The target is a PH domain-like protein from Mucoromycota fungi, possibly one domain of a longer chain. Its binding site spans strands and loops, where aromatic side chains lie among charged ones.

Target sequence: MDPTARKAVNLNVLRRHDQNIVEIIDSSSYVVVYKFDKGAWTKKGVEGTLFVFKRCVQPVYGFIVMNRLGIDNFMAPLTDGMELEFKDEYIIYRTTDDDDIHGIWVFETKDRERIGKTLLE

The binder is a nanobody, with this starting sequence: QWQLVESGGGLVQAGGSLRLSCTASGFTGDIIFMGWYRQTAGNEREWVAFILDSGYIDYADSVKGRFTISRDNAKNTVYLQMNSLKPEDTAVYYCAAVELSGPGFRRYWGQGTPVTVSS

Here is the predicted structure of the unmutated complex.
Amino acid sequence: MDPTARKAVNLNVLRRHDQNIVEIIDSSSYVVVYKFDKGAWTKKGVEGTLFVFKRCVQPVYGFIVMNRLGIDNFMAPLTDGMELEFKDEYIIYRTTDDDDIHGIWVFETKDRERIGKTLLE
Amino acid sequence: QWQLVESGGGLVQAGGSLRLSCTASGFTGDIIFMGWYRQTAGNEREWVAFILDSGYIDYADSVKGRFTISRDNAKNTVYLQMNSLKPEDTAVYYCAAVELSGPGFRRYWGQGTPVTVSS
Repeated sequence: MDPTARKAVNLNVLRRHDQNIVEIIDSSSYVVVYKFDKGAWTKKGVEGTLFVFKRCVQPVYGFIVMNRLGIDNFMAPLTDGMELEFKDEYIIYRTTDDDDIHGIWVFETKDRERIGKTLLE
Repeated sequence: QWQLVESGGGLVQAGGSLRLSCTASGFTGDIIFMGWYRQTAGNEREWVAFILDSGYIDYADSVKGRFTISRDNAKNTVYLQMNSLKPEDTAVYYCAAVELSGPGFRRYWGQGTPVTVSS
């Protein structure tokens, strides 16, 4: 399948979850989500493909991890109340809500670096 | 303390088979990823096959259908069964593991085991 056709298929899948998504900006195929809780990282039960997306309404940008393990995906809108921190192998996503800290392990180091640059823009 | 011990490499004729193994020991945290990479001179390491602690497995397109990764949790060992080998499979094969412990995620590499496939 050519890259344009694959992007269109993936976009249709994402739009089933959020009709306001209009573009896939980037992706990484092998990502695992962890939650930081009481001093330890625990599995959130979400692993799959990470997509960075653009929406036609606010918040304009975000990312989603499409879960291969179950029905609950990890949706991460990039609102004013969100912070990102980039580590060697993972991304820390935190809300302004106390103790809501997630770690997103990214299998491909090059993807983590590229996605990090994209999300900071 | 930690070790990733690889074995099973060597010289084989095209069309032949090899079985690589990698045993992990001495890790205090959870091993969330184990996999195989390979590297030829002057090139980056490229992933070949991996298995996540969830049981999820995938392969690089160049080896799909020819290579099989498996895991023996009792021995904390992963295997790479390499069938229908081609000269382009010639490389140093590295075991990799990712540990989740205290300060976060850490990646570890084995010493590498050479595989040579003669035509």

All structures and binding outcomes here are computed predictions, and none has been checked by experiment. Numbering is sequential along each chain. Each step mutates the parent sequence, meaning the best design so far.

## Step 1: F33L

What does F33L in the binder's CDR1 do? Predicted binding is reduced, so the parent sequence stays. F33 lies against target W105 and F107, while the leucine variant has no reliable pose. In this background, the smaller side chain may cover those rings less well.

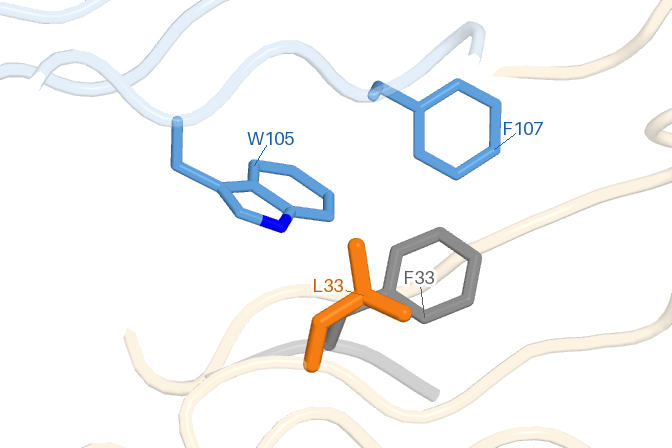
F33L beside target W105 and F107, with the old side chain gray, the new one orange and target residues blue. Dashes in these pictures mark polar contacts in a single prediction; a bond that most other predictions lack is treated as absent in the text.

## Step 2: L52Y

How does L52Y in CDR2 fare? It underperforms in silico and is dropped. Binder L52 rests on target E47 and W105. Tyrosine may be too bulky there, although its placement is uncertain.

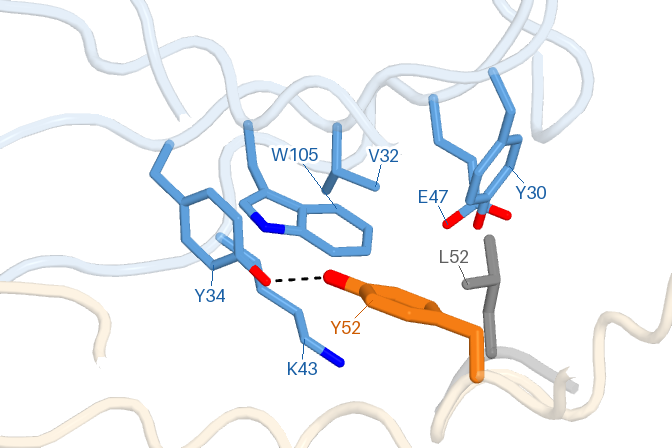
L52Y among target residues including E47 and W105.

## Step 3: L100I

Does L100I in CDR3 make a difference? Predicted binding is improved, and this becomes the parent sequence. Both isomers touch target Y34 and W41. Nearby, binder G102 and P103 gain backbone hydrogen bonds with target W41, and P103 meets target F36, although binder W47 loses its hydrogen bond to target E108. Isoleucine branches closer to the backbone, which may settle the loop against the target.

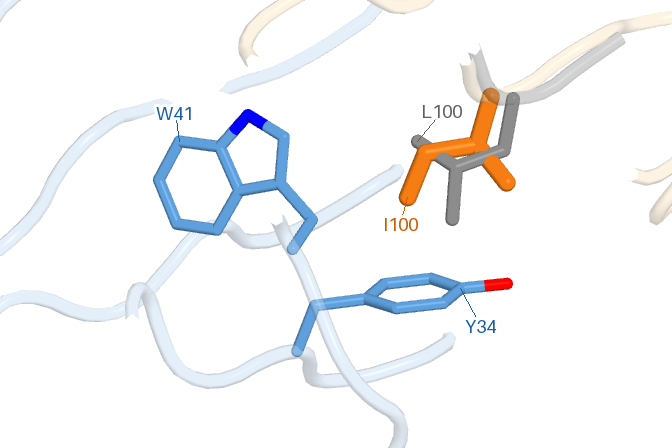
L100I beside target Y34 and W41.

## Step 4: L52R/I100P

What follows from L52R/I100P? The variant is expected to be a weaker binder and is set aside. Binder L52 contacts target E47 and W105, and I100 contacts target Y34 and W41; neither replacement can be placed reliably. Arginine could pair with E47 but may crowd the site, while proline may distort CDR3.

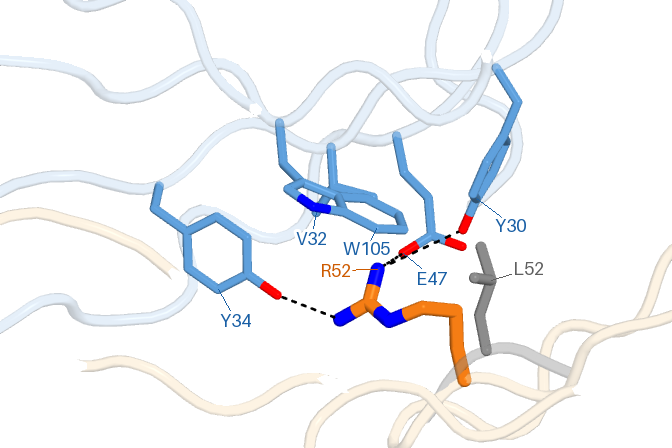
L52R among target residues including E47 and W105.

## Step 5: D58G/I100L

How does D58G/I100L compare? It underperforms in silico, leaving the parent sequence in place. Binder D58 in CDR2 lies against target Y30 and hydrogen bonds to it, and glycine has no side chain to offer. I100L reverses the favorable mutation beside target Y34 and W41. The new pose is uncertain, and any separate cost of D58G is unknown.

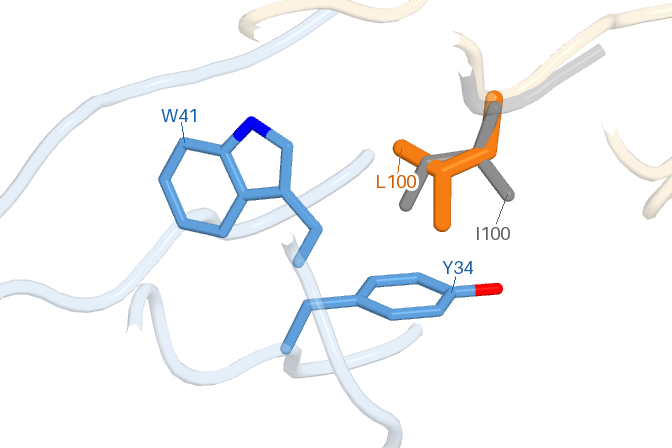
I100L beside target Y34 and W41.

## Step 6: Y56K

What is the effect of Y56K in CDR2? Predicted binding is sharply reduced, and tyrosine stays. Binder Y56 sits against target Y30 and R68. No dependable pose emerges for lysine, which plausibly sacrifices ring packing while bringing positive charge near R68.

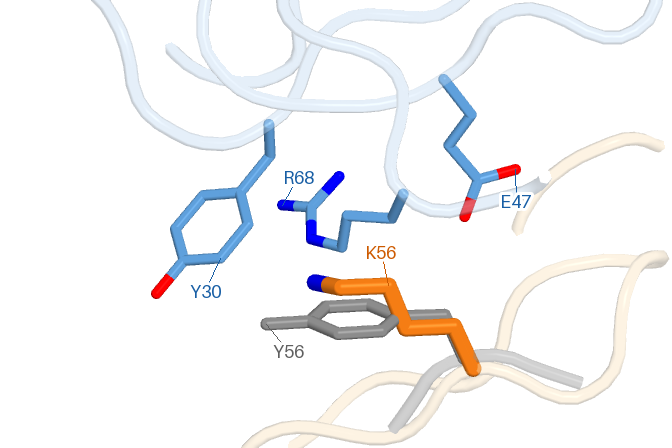
Y56K laid onto the earlier design's pose, with target Y30, E47 and R68.

## Step 7: F33L/P103T

What happens with F33L/P103T? The variant is expected to be a much stronger binder and becomes the parent sequence. L33 keeps the contacts with target W105 and F107. Binder P103 touches target F36 and makes backbone hydrogen bonds to W41 and Y90, whereas T103 only grazes Y90. Binder Y37 and R107 now meet target F107, with R107 also hydrogen bonding to its backbone, while binder G102 loses its hydrogen bond to target W41 and F105 its packing there.

Since F33L alone underperforms in step 1, the gain may come from P103T or depend on the combination, including I100.

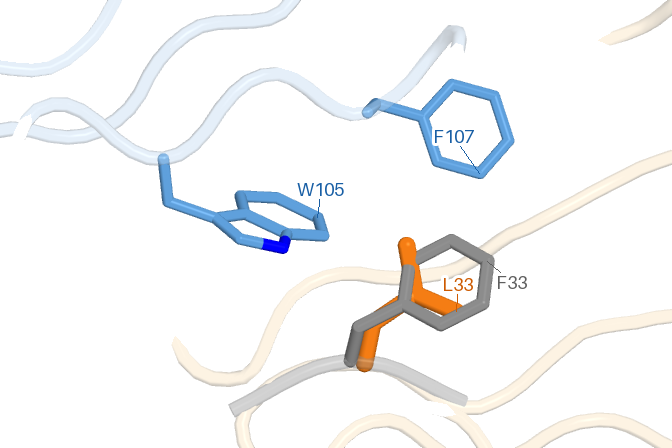
F33L beside target W105 and F107.

## Step 8: L33F/D58G

Where does L33F/D58G rank? It is predicted to destabilize the complex greatly and is discarded. F33 touches target W105 and F107 just as leucine does, but G58 gives up the packing and hydrogen bond with target Y30. Binder R107 also stops packing against target F107. Either loss could matter, and the two mutations cannot be weighed separately.

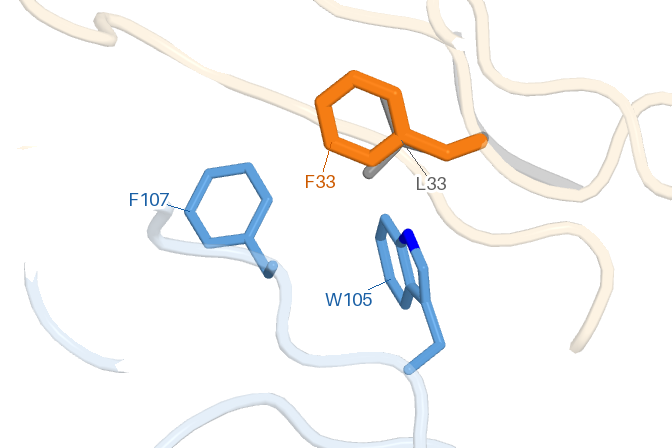
L33F beside target W105 and F107.

## Step 9: I100F/R107Q

How does CDR3 respond to I100F/R107Q? Predicted binding falls steeply, so neither mutation is kept. Binder R107 forms a salt bridge with target E89, besides its contacts with target F107, and neutral glutamine cannot supply that charge. Phenylalanine may also fit target Y34 and W41 less well than I100 does. The variant's own contacts are unresolved.

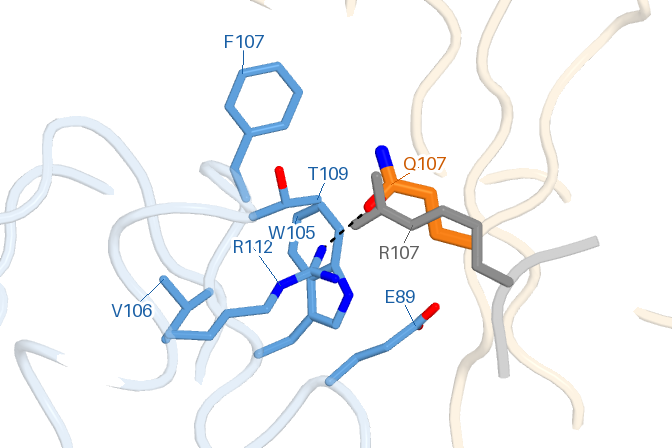
R107Q among target residues including E89 and F107.

## Step 10: D53I/R107L

What comes of the hydrophobic pair D53I/R107L? It underperforms heavily in silico and is dropped. In the parent sequence, binder D53 forms a salt bridge with target K43, as R107 does with target E89. The variant has no trustworthy pose, but losing these charge pairs is a likely cause.

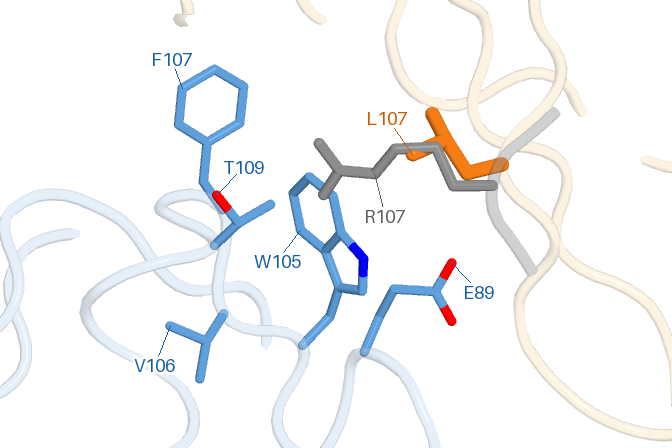
R107L among target residues including E89 and F107.

## Step 11: S54T/Y56V

What does S54T/Y56V do in CDR2? A much weaker binder is expected, and the parent sequence stands. Binder S54 hydrogen bonds to target E47, and Y56 covers target Y30 and R68. Threonine retains a hydroxyl, whereas valine lacks tyrosine's reach. Loss of the ring would fit step 6, though the uncertain pose leaves S54T under suspicion too.

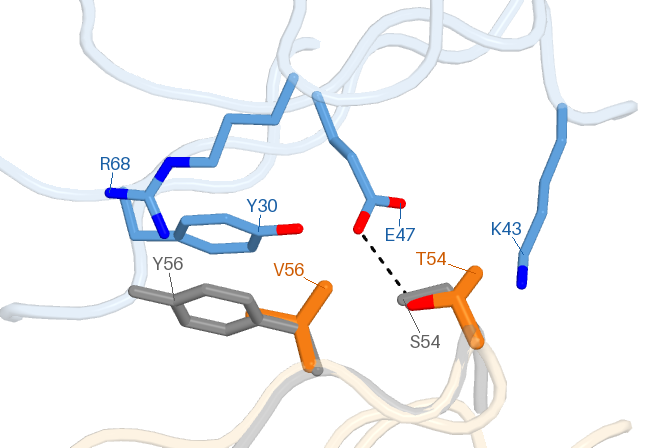
S54T/Y56V with target Y30, K43, E47 and R68.

## Step 12: S101F/F105M

How does S101F/F105M perform? Predicted binding is greatly reduced, and both mutations are discarded. Binder S101 only brushes target W41, while F105 nestles among target Y34, Y90 and W105. The new side chains cannot be located with confidence. Flexible methionine may replace the ring poorly, or the added bulk at 101 may disturb the loop.

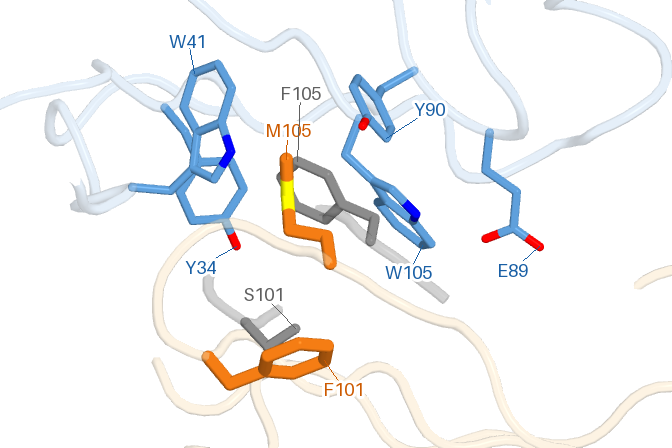
S101F/F105M among target residues including Y34, W41, Y90 and W105.

## Step 13: I100Y/R107H

What is the result of I100Y/R107H? The pair is predicted to destabilize the complex severely and is not kept. No clear pose emerges. Histidine, shorter than arginine and mostly neutral, is unlikely to preserve the salt bridge with target E89, and tyrosine may crowd the place I100 occupies against target Y34 and W41.

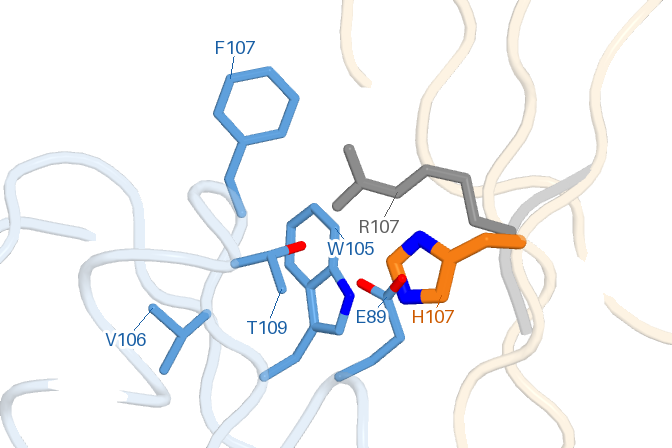
R107H laid onto the earlier design's pose, with target residues including E89 and F107.

## Step 14: D53W/F105Q

How does D53W/F105Q compare with the parent sequence? It underperforms by a wide margin in silico and is set aside. Tryptophan removes the charge that pairs with target K43, and glutamine substitutes a polar amide for the ring among target Y34, Y90 and W105. Both could contribute, though the new arrangement is uncertain.

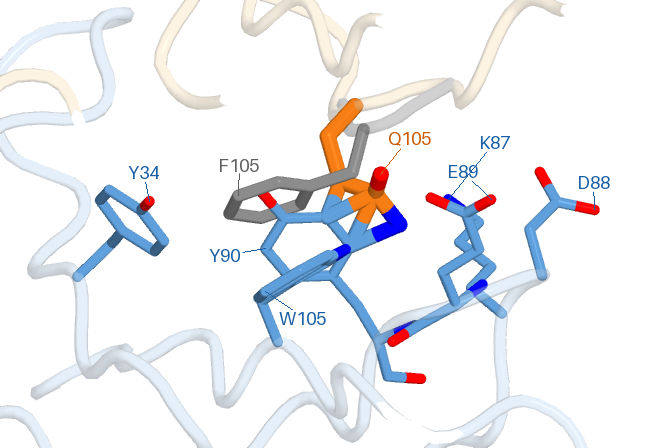
F105Q among target residues including Y34, Y90 and W105.

## Step 15: L52G/G104R

What follows from L52G/G104R? It outperforms in silico and becomes the parent sequence. Binder L52 leans on target W105, whereas G52 only skims target Y30. Binder G104 has faint contact with target W41 and Y90, and R104 finds no lasting partner.

Elsewhere, binder G102 regains its backbone hydrogen bond with target W41, T103 meets target F36, and W47 meets target E108. Binder Y37 leaves target F107, while target Y30 loses its packing with binder W47 and its hydrogen bond with D58. The mutated residues' own contacts do not explain the gain, which may reflect a shift in how the binder sits.

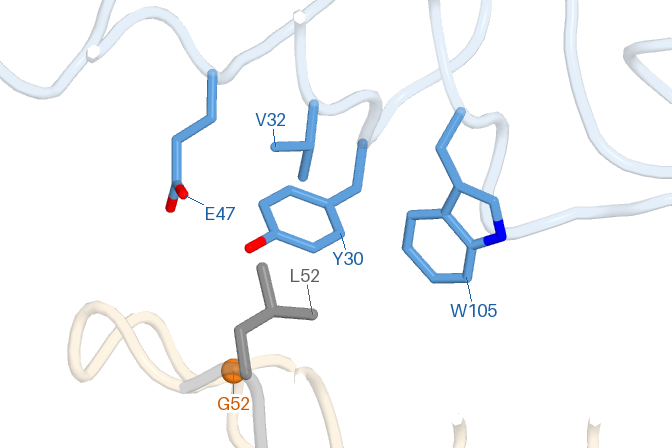
L52G with target Y30, V32, E47 and W105.

## Step 16: F105D

What does F105D do on its own? Predicted binding is drastically reduced, so phenylalanine stays. Binder F105 contacts target Y34, W41, Y90 and W105, while the aspartate variant has no reliable pose. Burying a small charged group among these rings is probably costly, in line with the paired mutations that also remove F105.

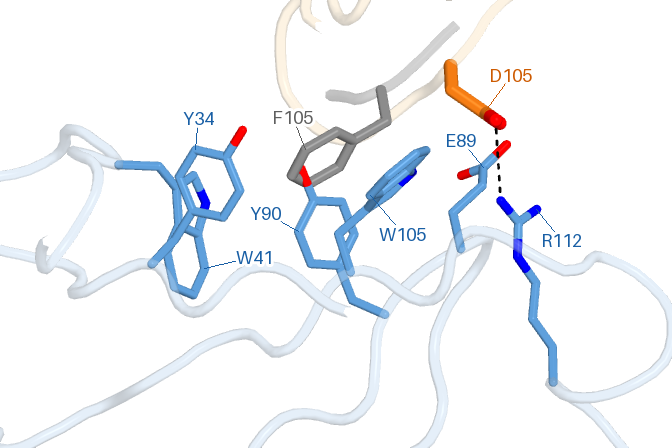
F105D among target residues including Y34, W41, Y90 and W105.

## Step 17: F50H

How does F50H in CDR2 fare? The variant is expected to be a far weaker binder and is dropped. Binder F50 lies against target Y30 and F107. Histidine's position is uncertain, but its smaller, more polar ring probably suits this hydrophobic patch less well.

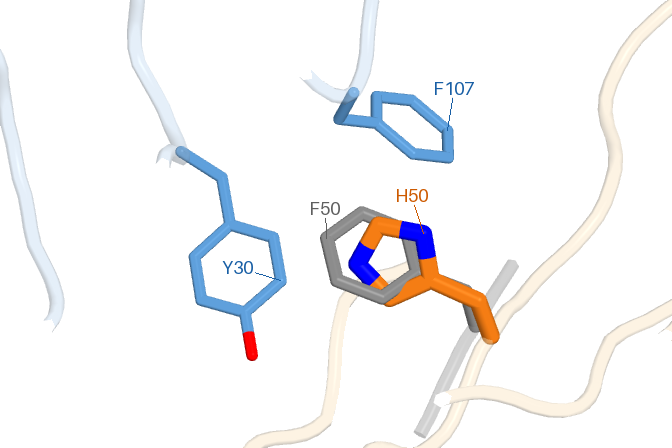
F50H beside target Y30 and F107.

## What the predictions favor

The best design comes from step 15 and carries F33L/L52G/L100I/P103T/G104R. It far outperforms the start in silico, and its interface is predicted with moderate confidence.

Final sequence: QWQLVESGGGLVQAGGSLRLSCTASGFTGDIILMGWYRQTAGNEREWVAFIGDSGYIDYADSVKGRFTISRDNAKNTVYLQMNSLKPEDTAVYYCAAVEISGTRFRRYWGQGTPVTVSS

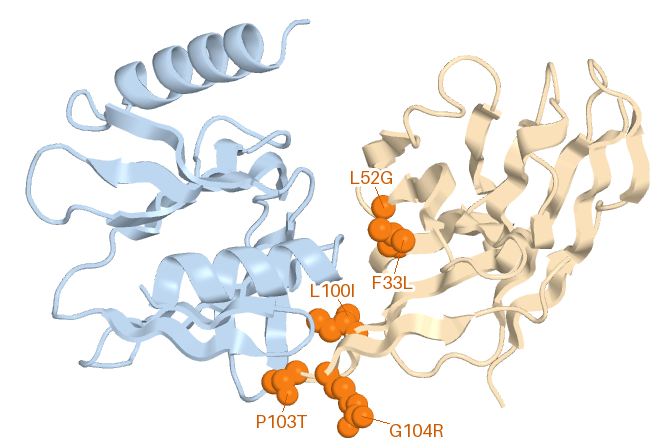
The final complex, with the target pale blue, the binder pale orange and side chains that differ from the start as orange spheres.

The predictions favor a binder that meets the target's rings with its own: F105 among target Y34, W41, Y90 and W105, F50 against target Y30 and F107, and Y56 against target Y30 and R68. Aliphatic residues complete the packing, with binder I100 preferred over leucine beside target Y34 and W41, and binder I32, L33 and V98 on target W105. Leucine at 33 and glycine at 52 are supported only in combination with other mutations.

Around this core, the favored design pairs binder D53 with target K43, S54 with target E47 and R107 with target E89, while CDR3 makes backbone hydrogen bonds with target W41. The case for keeping those polar side chains rests on double mutants, so it is less direct. The predictions argue against added bulk at binder position 52, against removing the charges at 53 and 107, and most clearly against trading the rings at 50, 56 and 105 for charged or more polar groups.